# Minibinder variants against UPF0215 protein PAE0952

The target was UPF0215 protein PAE0952 from Pyrobaculum aerophilum.

Target sequence: MAIAESFQLSDGYSVYAGVRARRDGVVEDAAFALAKIGGTDGTSAASKILEALLRRDVSLVMLDGCIVSFYNWVDGEALYAKFKKPVACYVFEEPEGRVEEAVRKLFTDWEVRIEAIKKLGPPTVYYTKSGYKIYIRAWGIDPVDAGRAAEYCTGFGKIPEPLRVAKIIAGAARQFLKTLGKFRFLW

Starting minibinder, 77 residues: SIKATISVLKEYLETKDPEEKEKIKKELKEKIKEEVIDIAGKLSKQIESMEDEDEYEKTVEQLSKNMGKDFEKELNK

Predicted starting complex, target first:
């Protein structure tokens, strides 16, 4: 199972999409939630998606990053504690090294955000067999096993298929919502 | 279909009863989910052979915009 987001800063809200997909990329089910850009509701948005999609046979919840939607966040430990399913955040590019400095400059509530980011902990570096470097935070699963799961789900490049499909679905949903002009009223 | 989804949207906008409006909203969410899943499956198949991460991301964004334009066009009929 995977969750990804799509937004532009001018949207006011980010569209989160969760998917249950087969290994071959066929989508079995999807769910959506909104999180405020620069808000504090990322964990709540992810929680709503898990409430709608999670099944007993889901072995891992994959997240496209944990610091998302412009310094909003998804607390993987809180999701693991609530749903009792392993959670892993994946970062596929070199991580931002000045997140705390940026947060102090951009937000009046920077103390809450920095505390949330520190709670995430440092990522584990994972090297794929194909030579890609991936950065992983995991709860309820060893980060190395989360890396193996990501590789198992990766058909091409470094991005696991469930996360790629979730990103596509989030983008499509965002475009529908933009056309409707009703981001806040539908979800 | 997009046509069916827009029909449900128009019914939502015209309905005044809050209880009935909420039922139609739920139906609308399901219709949008069905459309997005179908389109995403087709898009994934079209771009599965791409090797350039930047080209892949640009293509996904453009195809998403095109879907939004198609939806808007149908809405205005």
């Amino acid at each position: 199972m995977a969750i990804a987001e799509s937004f532009q800063l001018s949207d006011g809200y980010s569209v989160y999409a969760g998917v249950r997909a087969r290994r071959d990329g066929v989508v079995e089910d999807a769910a959506f939630a909104l999180a405020k850009i620069g808000g504090t509701d990322g964990t709540s948005a992810a929680s709503k998606i898990l409430e709608a999609l999670l099944r007993r046979d889901v072995s891992l919840v994959m997240l496209d990053g944990c610091i998302v939607s412009f310094y909003n966040w998804v607390d993987g430990e809180a999701l693991y504690a609530k749903f009792k399913k392993p959670v892993a955040c994946y970062v596929f590019e070199e991580p931002e090294g000045r997140v705390e400095e940026a947060v102090r400059k951009l937000f009046t509530d920077w103390e809450v955000r920095i505390e949330a980011i520190k709670k995430l902990g440092p990522p584990t570096v994972y090297y794929t067999k194909s030579g890609y470097k991936i950065y992983i935070r995991a709860w309820g699963i060893d980060p190395v096993d989360a890396g193996r799961a990501a590789e198992y789900c990766t058909g091409f490049g470094k991005i696991p298929e469930p996360l790629r499909v979730a990103k596509i679905i989030a983008g499509a949903a965002r475009q529908f919502l933009k056309t409707l002009g009703k981001f806040r009223f539908l979800w | 279909s997009i046509k069916a989804t827009i029909s449900v949207l128009k019914e939502y906008l015209e309905t005044k009863d809050p209880e009935e409006k909420e039922k139609i909203k739920k139906e609308l969410k399901e219709k949008i989910k069905e459309e997005v899943i179908d389109i995403a499956g087709k898009l994934s198949k079209q771009i599965e052979s791409m090797e350039d991460e930047d080209e892949y991301e640009k293509t996904v964004e453009q195809l998403s915009k095109n879907m939004g334009k198609d939806f808007e066009k149908e809405l205005n009929k």

All structures and binding changes described here were predicted by computer rather than measured.

1. A40I enlarged an alanine in binder helix 2. Its contacts were unknown, since the starting design could not be placed reliably on the target. Versus that design, A40I was predicted to bind worse, though with some doubt, and was dropped. It also lacked a dependable placement, so no contacts explain the result.

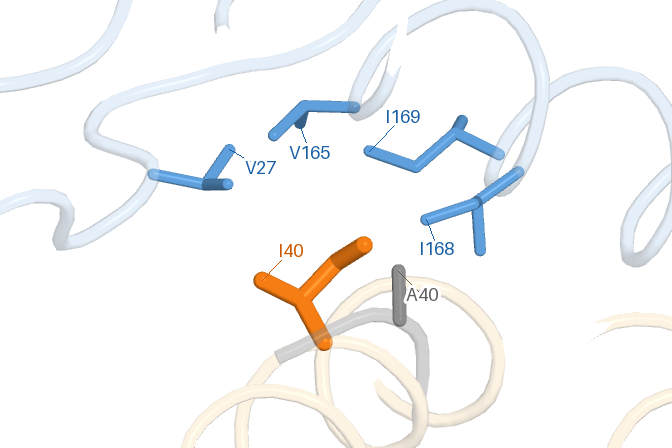
A40I near target Val27, Val165, Ile168 and Ile169, with the old side chain gray, the new one orange and target residues blue. Only one of the repeated predictions is pictured each time, with dashes for its possible hydrogen bonds; the text goes by what most predictions agree on, which may be fewer bonds.

2. M50K in a binder loop and S64L in helix 3 were made together on the starting design, whose contacts were undefined. Predicted binding far surpassed that of the start, and both mutations were kept. Leu64 lay against target Gly171 and Ala172, while Lys50 only grazed target Phe156. Leucine plausibly suits the shallow surface left by two small helical residues, but neither mutation was tested alone.

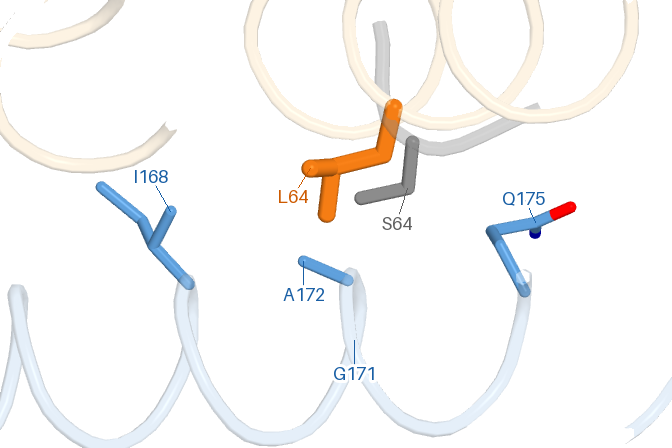
S64L with target Ile168, Gly171, Ala172 and Gln175.

3. Y56F removed the hydroxyl from a helix 3 tyrosine that rested on target Phe156 and Arg164. For Y56F, computed binding was far lower, and tyrosine stayed. Phe56 held Phe156 but lost Arg164, and binder Val36 and Met67 parted from target Ala173 and Ala172, respectively. The polar hydroxyl may help seat the ring beside the arginine.

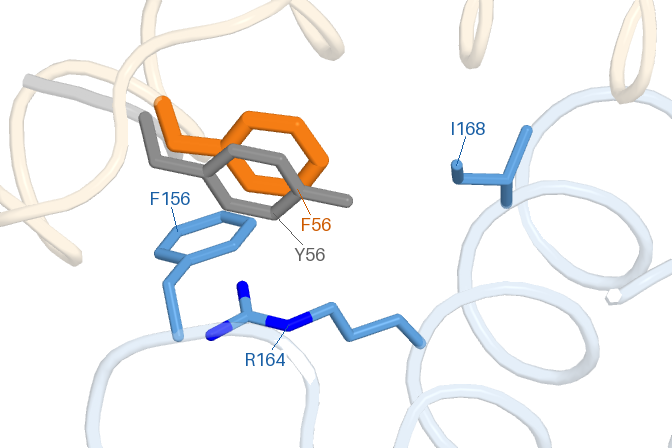
Y56F with target Phe156, Arg164 and Ile168.

4. Y56L put a branched aliphatic side chain in place of the same ring against target Phe156 and Arg164. Against the best design so far, the variant lost heavily on predicted affinity and was discarded. Leu56 touched only Phe156, and the salt bridge from binder Glu53 to Arg164 disappeared. Hydrophobicity alone seemed insufficient at this partly charged site.

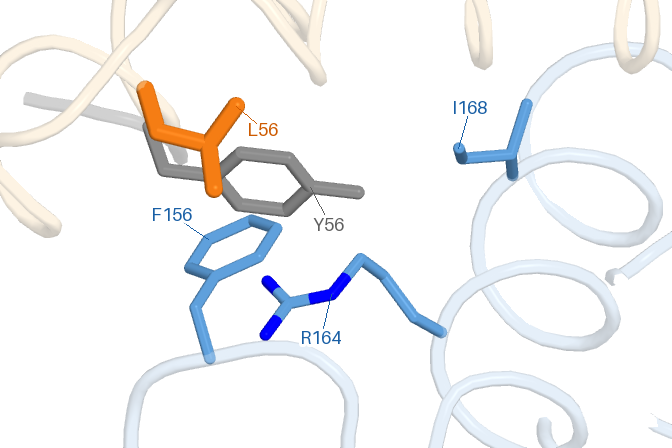
Y56L with target Phe156, Arg164 and Ile168.

5. L9Y replaced a helix 1 leucine that touched target Leu180. Versus the best design so far, L9Y was predicted to bind better, and it was carried forward. Tyr9 kept Leu180 and added target Phe185. The longer aromatic side chain probably helped by spanning from the target helix to its hydrophobic C-terminal tail.

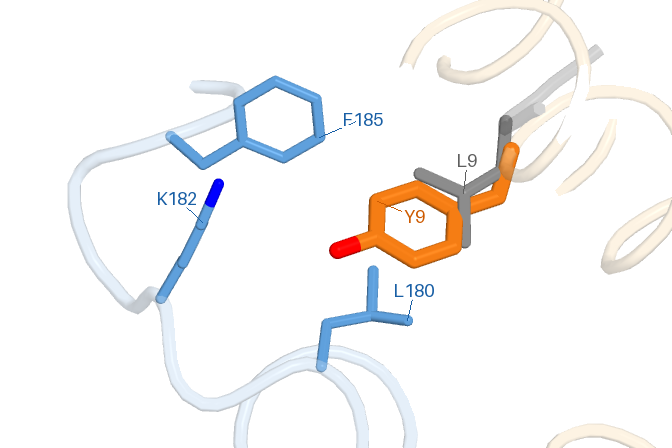
L9Y with target Leu180, Lys182 and Phe185.

6. K29I changed a helix 2 lysine that lay against target Leu186 and hydrogen-bonded to its backbone. Modelled binding trailed that of the best design so far, so lysine remained. Ile29 touched target Trp187 instead, and binder Tyr9, Lys25 and Leu28 stopped packing against target Phe185. An isoleucine side chain cannot donate the hydrogen bond, which may have held the tail in position.

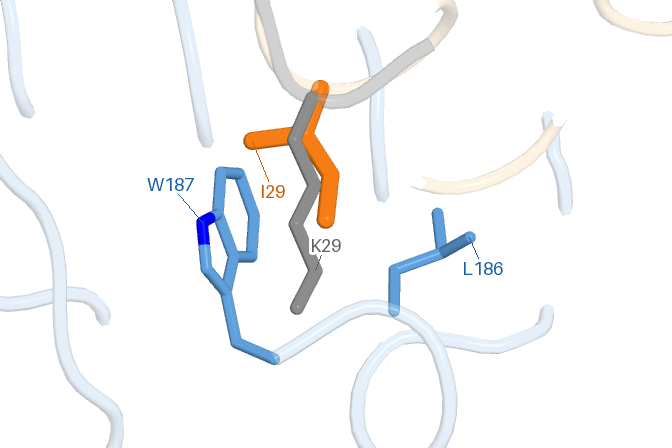
K29I with target Leu186 and Trp187.

7. Y9F was paired with I37V in helix 2. Tyr9 had contacted target Leu180 and Phe185, and Ile37 target Val27 and Ala30. For this pair, predicted binding was lower, and neither was kept. Phe9 retained both partners, but Val37 lost Ala30, and binder Lys25 lost its hold on target Phe185 and Leu186. The shorter valine, the missing hydroxyl or both could be responsible.

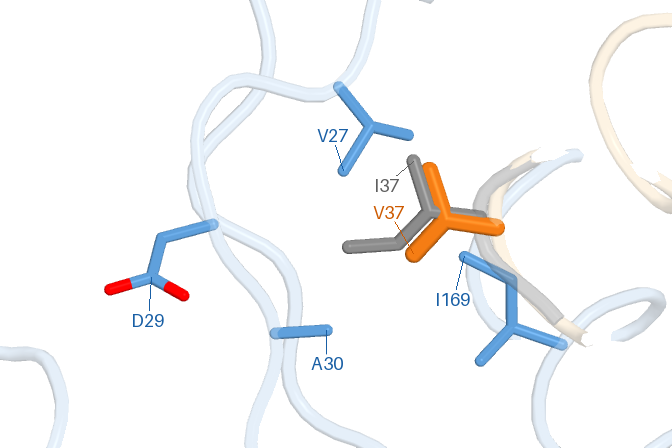
I37V with target Val27, Asp29, Ala30 and Ile169.

8. V36M and M67W enlarged residues in helices 2 and 3. Val36 had nestled among target Phe32, Ile169, Ala172, Ala173 and Phe176, while Met67 met target Ala172 and Gln175. Against the best design so far, the variant roughly tied on computed affinity and was not adopted. Both positions kept their partners, and Trp67 added Phe176, but binder Glu35 lost that residue. Gains and losses may have cancelled.

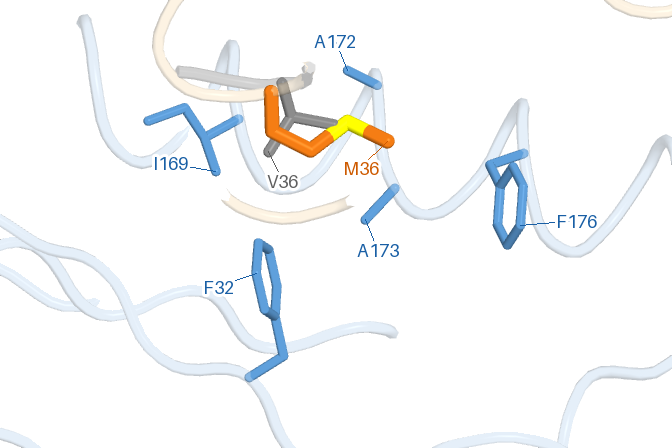
V36M with target Phe32, Ile169, Ala172, Ala173 and Phe176.

9. S44F replaced a helix 2 serine that had no lasting contact with the target. Versus the best design so far, S44F was predicted to bind slightly worse and was set aside. Phe44 reached target Glu161, Arg164 and Val165, while binder Val36 lost target Ile169 and Phe176. Fitting a ring among charged residues may have cost more useful hydrophobic packing nearby.

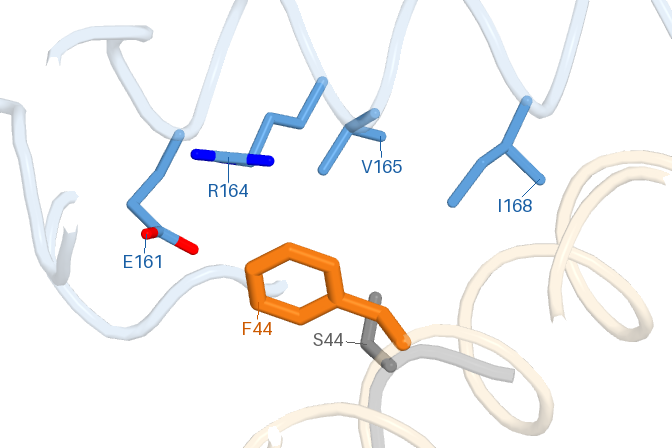
S44F with target Glu161, Arg164, Val165 and Ile168.

10. V36W was combined with F71L in helix 3. Val36 had occupied the patch around target Phe32 and Ile169, and Phe71 had covered target Phe176, Thr179 and Leu180. Expected binding fell far behind that of the best design so far, and both were dropped. Trp36 exchanged Ile169 for target Trp187, and Leu71 kept only Phe176. Tryptophan may be too bulky here, though its effect could not be separated from that of F71L.

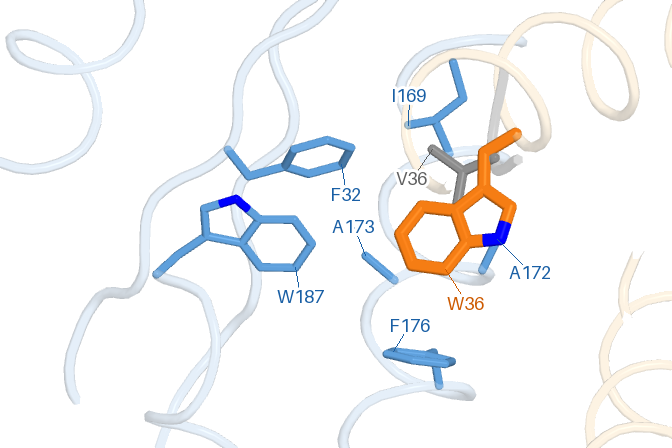
V36W with target Phe32, Ile169, Ala172, Ala173, Phe176 and Trp187.

11. Y56L was repeated, now with binder Tyr9 present, again removing the ring from target Phe156 and Arg164. For Y56L, modelled binding was lower, and tyrosine was retained. Leu56 once more reached only Phe156, supporting the inference that contact with Arg164 matters.

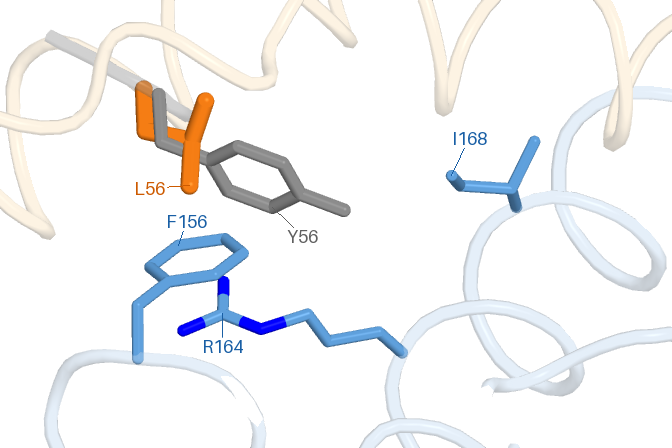
Y56L beside target Phe156, Arg164 and Ile168.

12. L28M altered a helix 2 leucine lying against target Phe185 and Leu186. Against the best design so far, the variant came out about level on predicted affinity, so leucine stayed. Met28 touched the same residues, suggesting that a similarly sized hydrophobic chain serves equally well.

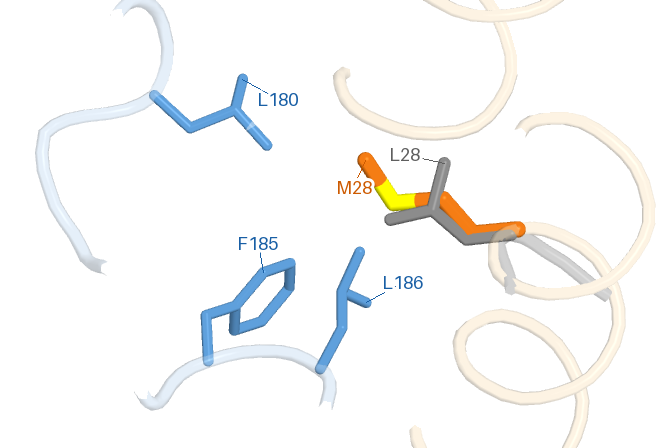
L28M with target Leu180, Phe185 and Leu186.

13. Y9V and Y12V shortened two helix 1 tyrosines. Both had touched target Phe185, and Tyr9 also target Leu180. Versus the best design so far, the pair was computed to bind worse and was rejected. The valines kept those partners and Val12 added target Leu186, but binder Lys29 lost its backbone hydrogen bond there. Smaller side chains may have let the tail settle less favorably, though neither mutation was isolated.

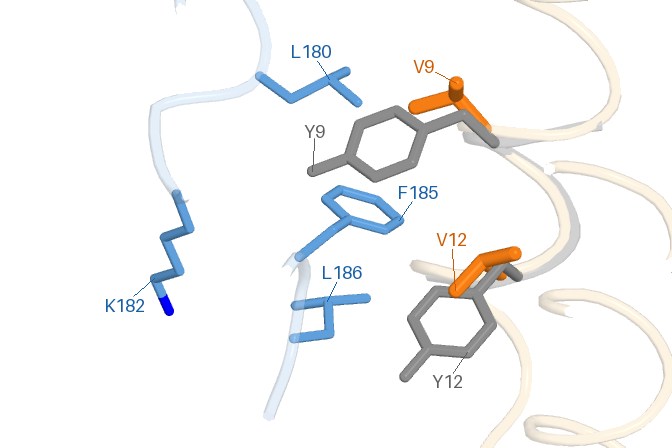
Y9V and Y12V with target Leu180, Lys182, Phe185 and Leu186.

14. F71Q put an amide where a ring had covered target Phe176, Thr179 and Leu180. Predicted binding resembled that of the best design so far, and phenylalanine remained. Gln71 gave up Leu180 but kept the other two and hydrogen-bonded to Thr179, which perhaps offset the lost packing.

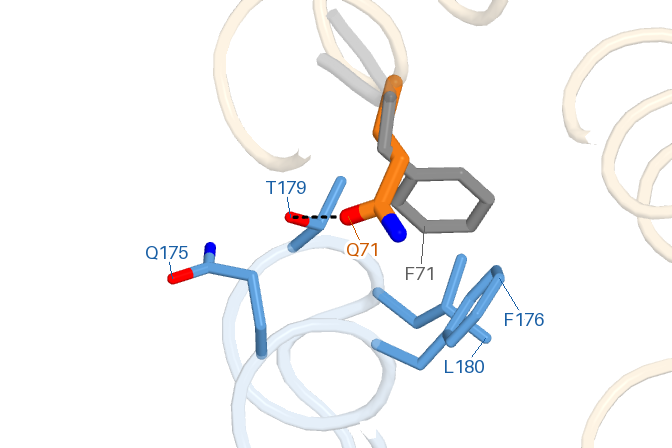
F71Q with target Gln175, Phe176, Thr179 and Leu180.

15. K50I replaced the loop lysine that only brushed target Phe156. For K50I, predicted binding was higher, and the mutation was kept. Ile50 itself still made little contact, but binder Glu51 now met Phe156, and binder Ile39 met target Phe176. The benefit may have been indirect, through a change in loop shape.

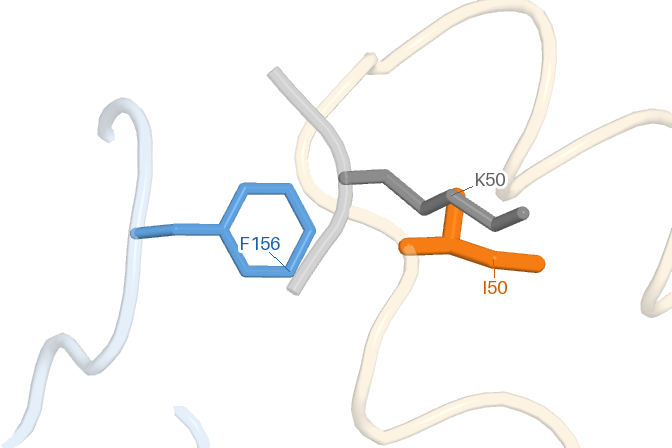
K50I with target Phe156.

16. I50Y came with G68T in helix 3. Ile50 had grazed target Phe156, and Gly68 target Gln175 and Thr179. Against the best design so far, the variant lost by a wide margin on modelled affinity and was discarded. Tyr50 leaned on Phe156 and Thr68 hydrogen-bonded to Gln175, yet binder Tyr9 and Leu28 lost target Phe185. Added bulk at either site may have shifted the binder.

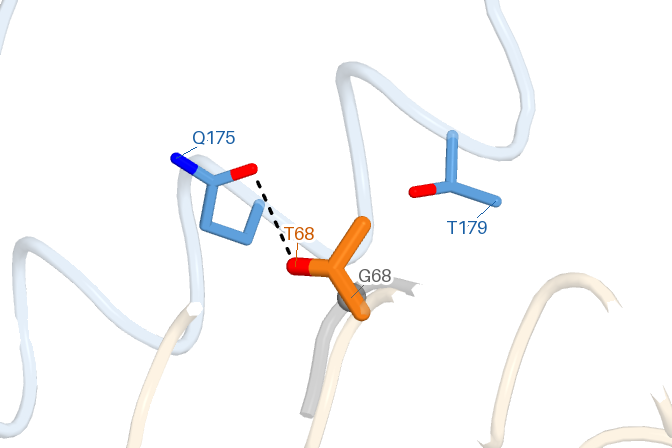
G68T with target Gln175 and Thr179.

17. L28Y was paired with I37V. Leu28 had touched target Phe185 and Leu186, and Ile37 target Val27 and Ala30. Computed binding lagged far behind that of the best design so far, and neither was kept. Tyr28 met target Leu180, Phe183 and Trp187 instead, Val37 again lost Ala30, and binder Tyr9 and Tyr12 lost Phe185. The larger ring may have rearranged the tail, but I37V could share the blame.

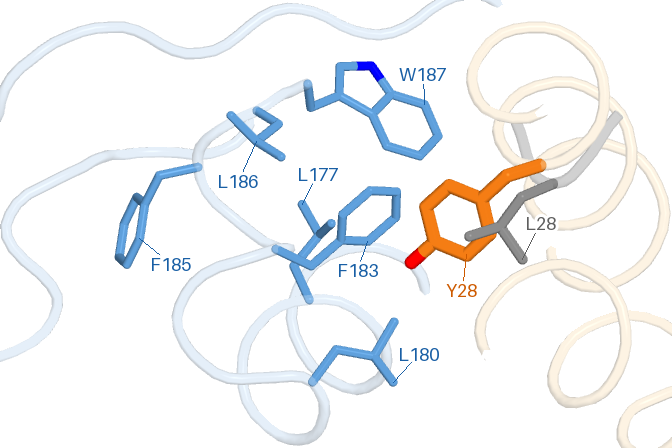
L28Y with target Leu177, Leu180, Phe183, Phe185, Leu186 and Trp187.

The best design overall was variant 15, carrying L9Y, M50I and S64L relative to the start. It had a confidently modelled interface and was predicted to bind far better than the starting design.

Final sequence: SIKATISVYKEYLETKDPEEKEKIKKELKEKIKEEVIDIAGKLSKQIESIEDEDEYEKTVEQLLKNMGKDFEKELNK

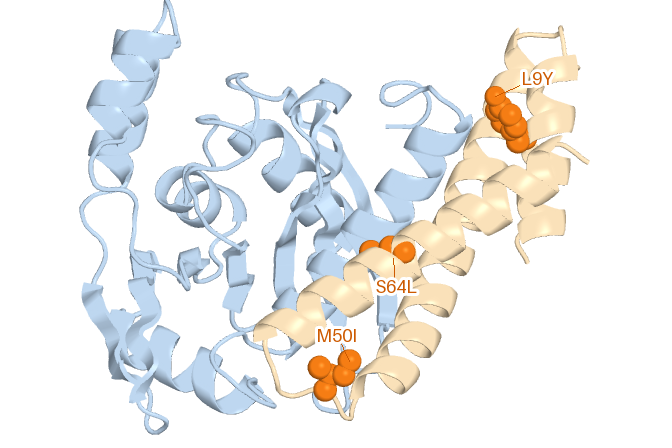
The final complex, with the target pale blue, the binder pale orange and side chains that differ from the start as orange spheres.

The predictions favor a binder that covers the target helix from Ile168 to Leu180 with hydrophobic side chains. Binder Val36 and Leu64 sat over its small residues, with Ile37 reaching neighboring target Val27 and Ala30. Methionine at binder position 36 was tolerated together with tryptophan at 67, and position 71 accepted phenylalanine or glutamine.

At one end of that helix, they favor binder Tyr56 against target Phe156 and Arg164, the salt bridge from binder Glu53, and isoleucine over lysine at loop position 50. At the other, they favor holding the target's Phe185 to Trp187 tail with binder Tyr9 and Tyr12, leucine or methionine at 28, and hydrogen bonds from Lys25 and Lys29 to the target backbone.

They argue against phenylalanine or leucine at binder position 56, isoleucine at 29 and, mildly, phenylalanine at 44. Large rings at 28, 36 or 50, threonine at 68, leucine at 71 and smaller residues at 9, 12 or 37 also deserve caution, although they were tested only in pairs. New contacts often brought no predicted gain when existing ones were lost elsewhere.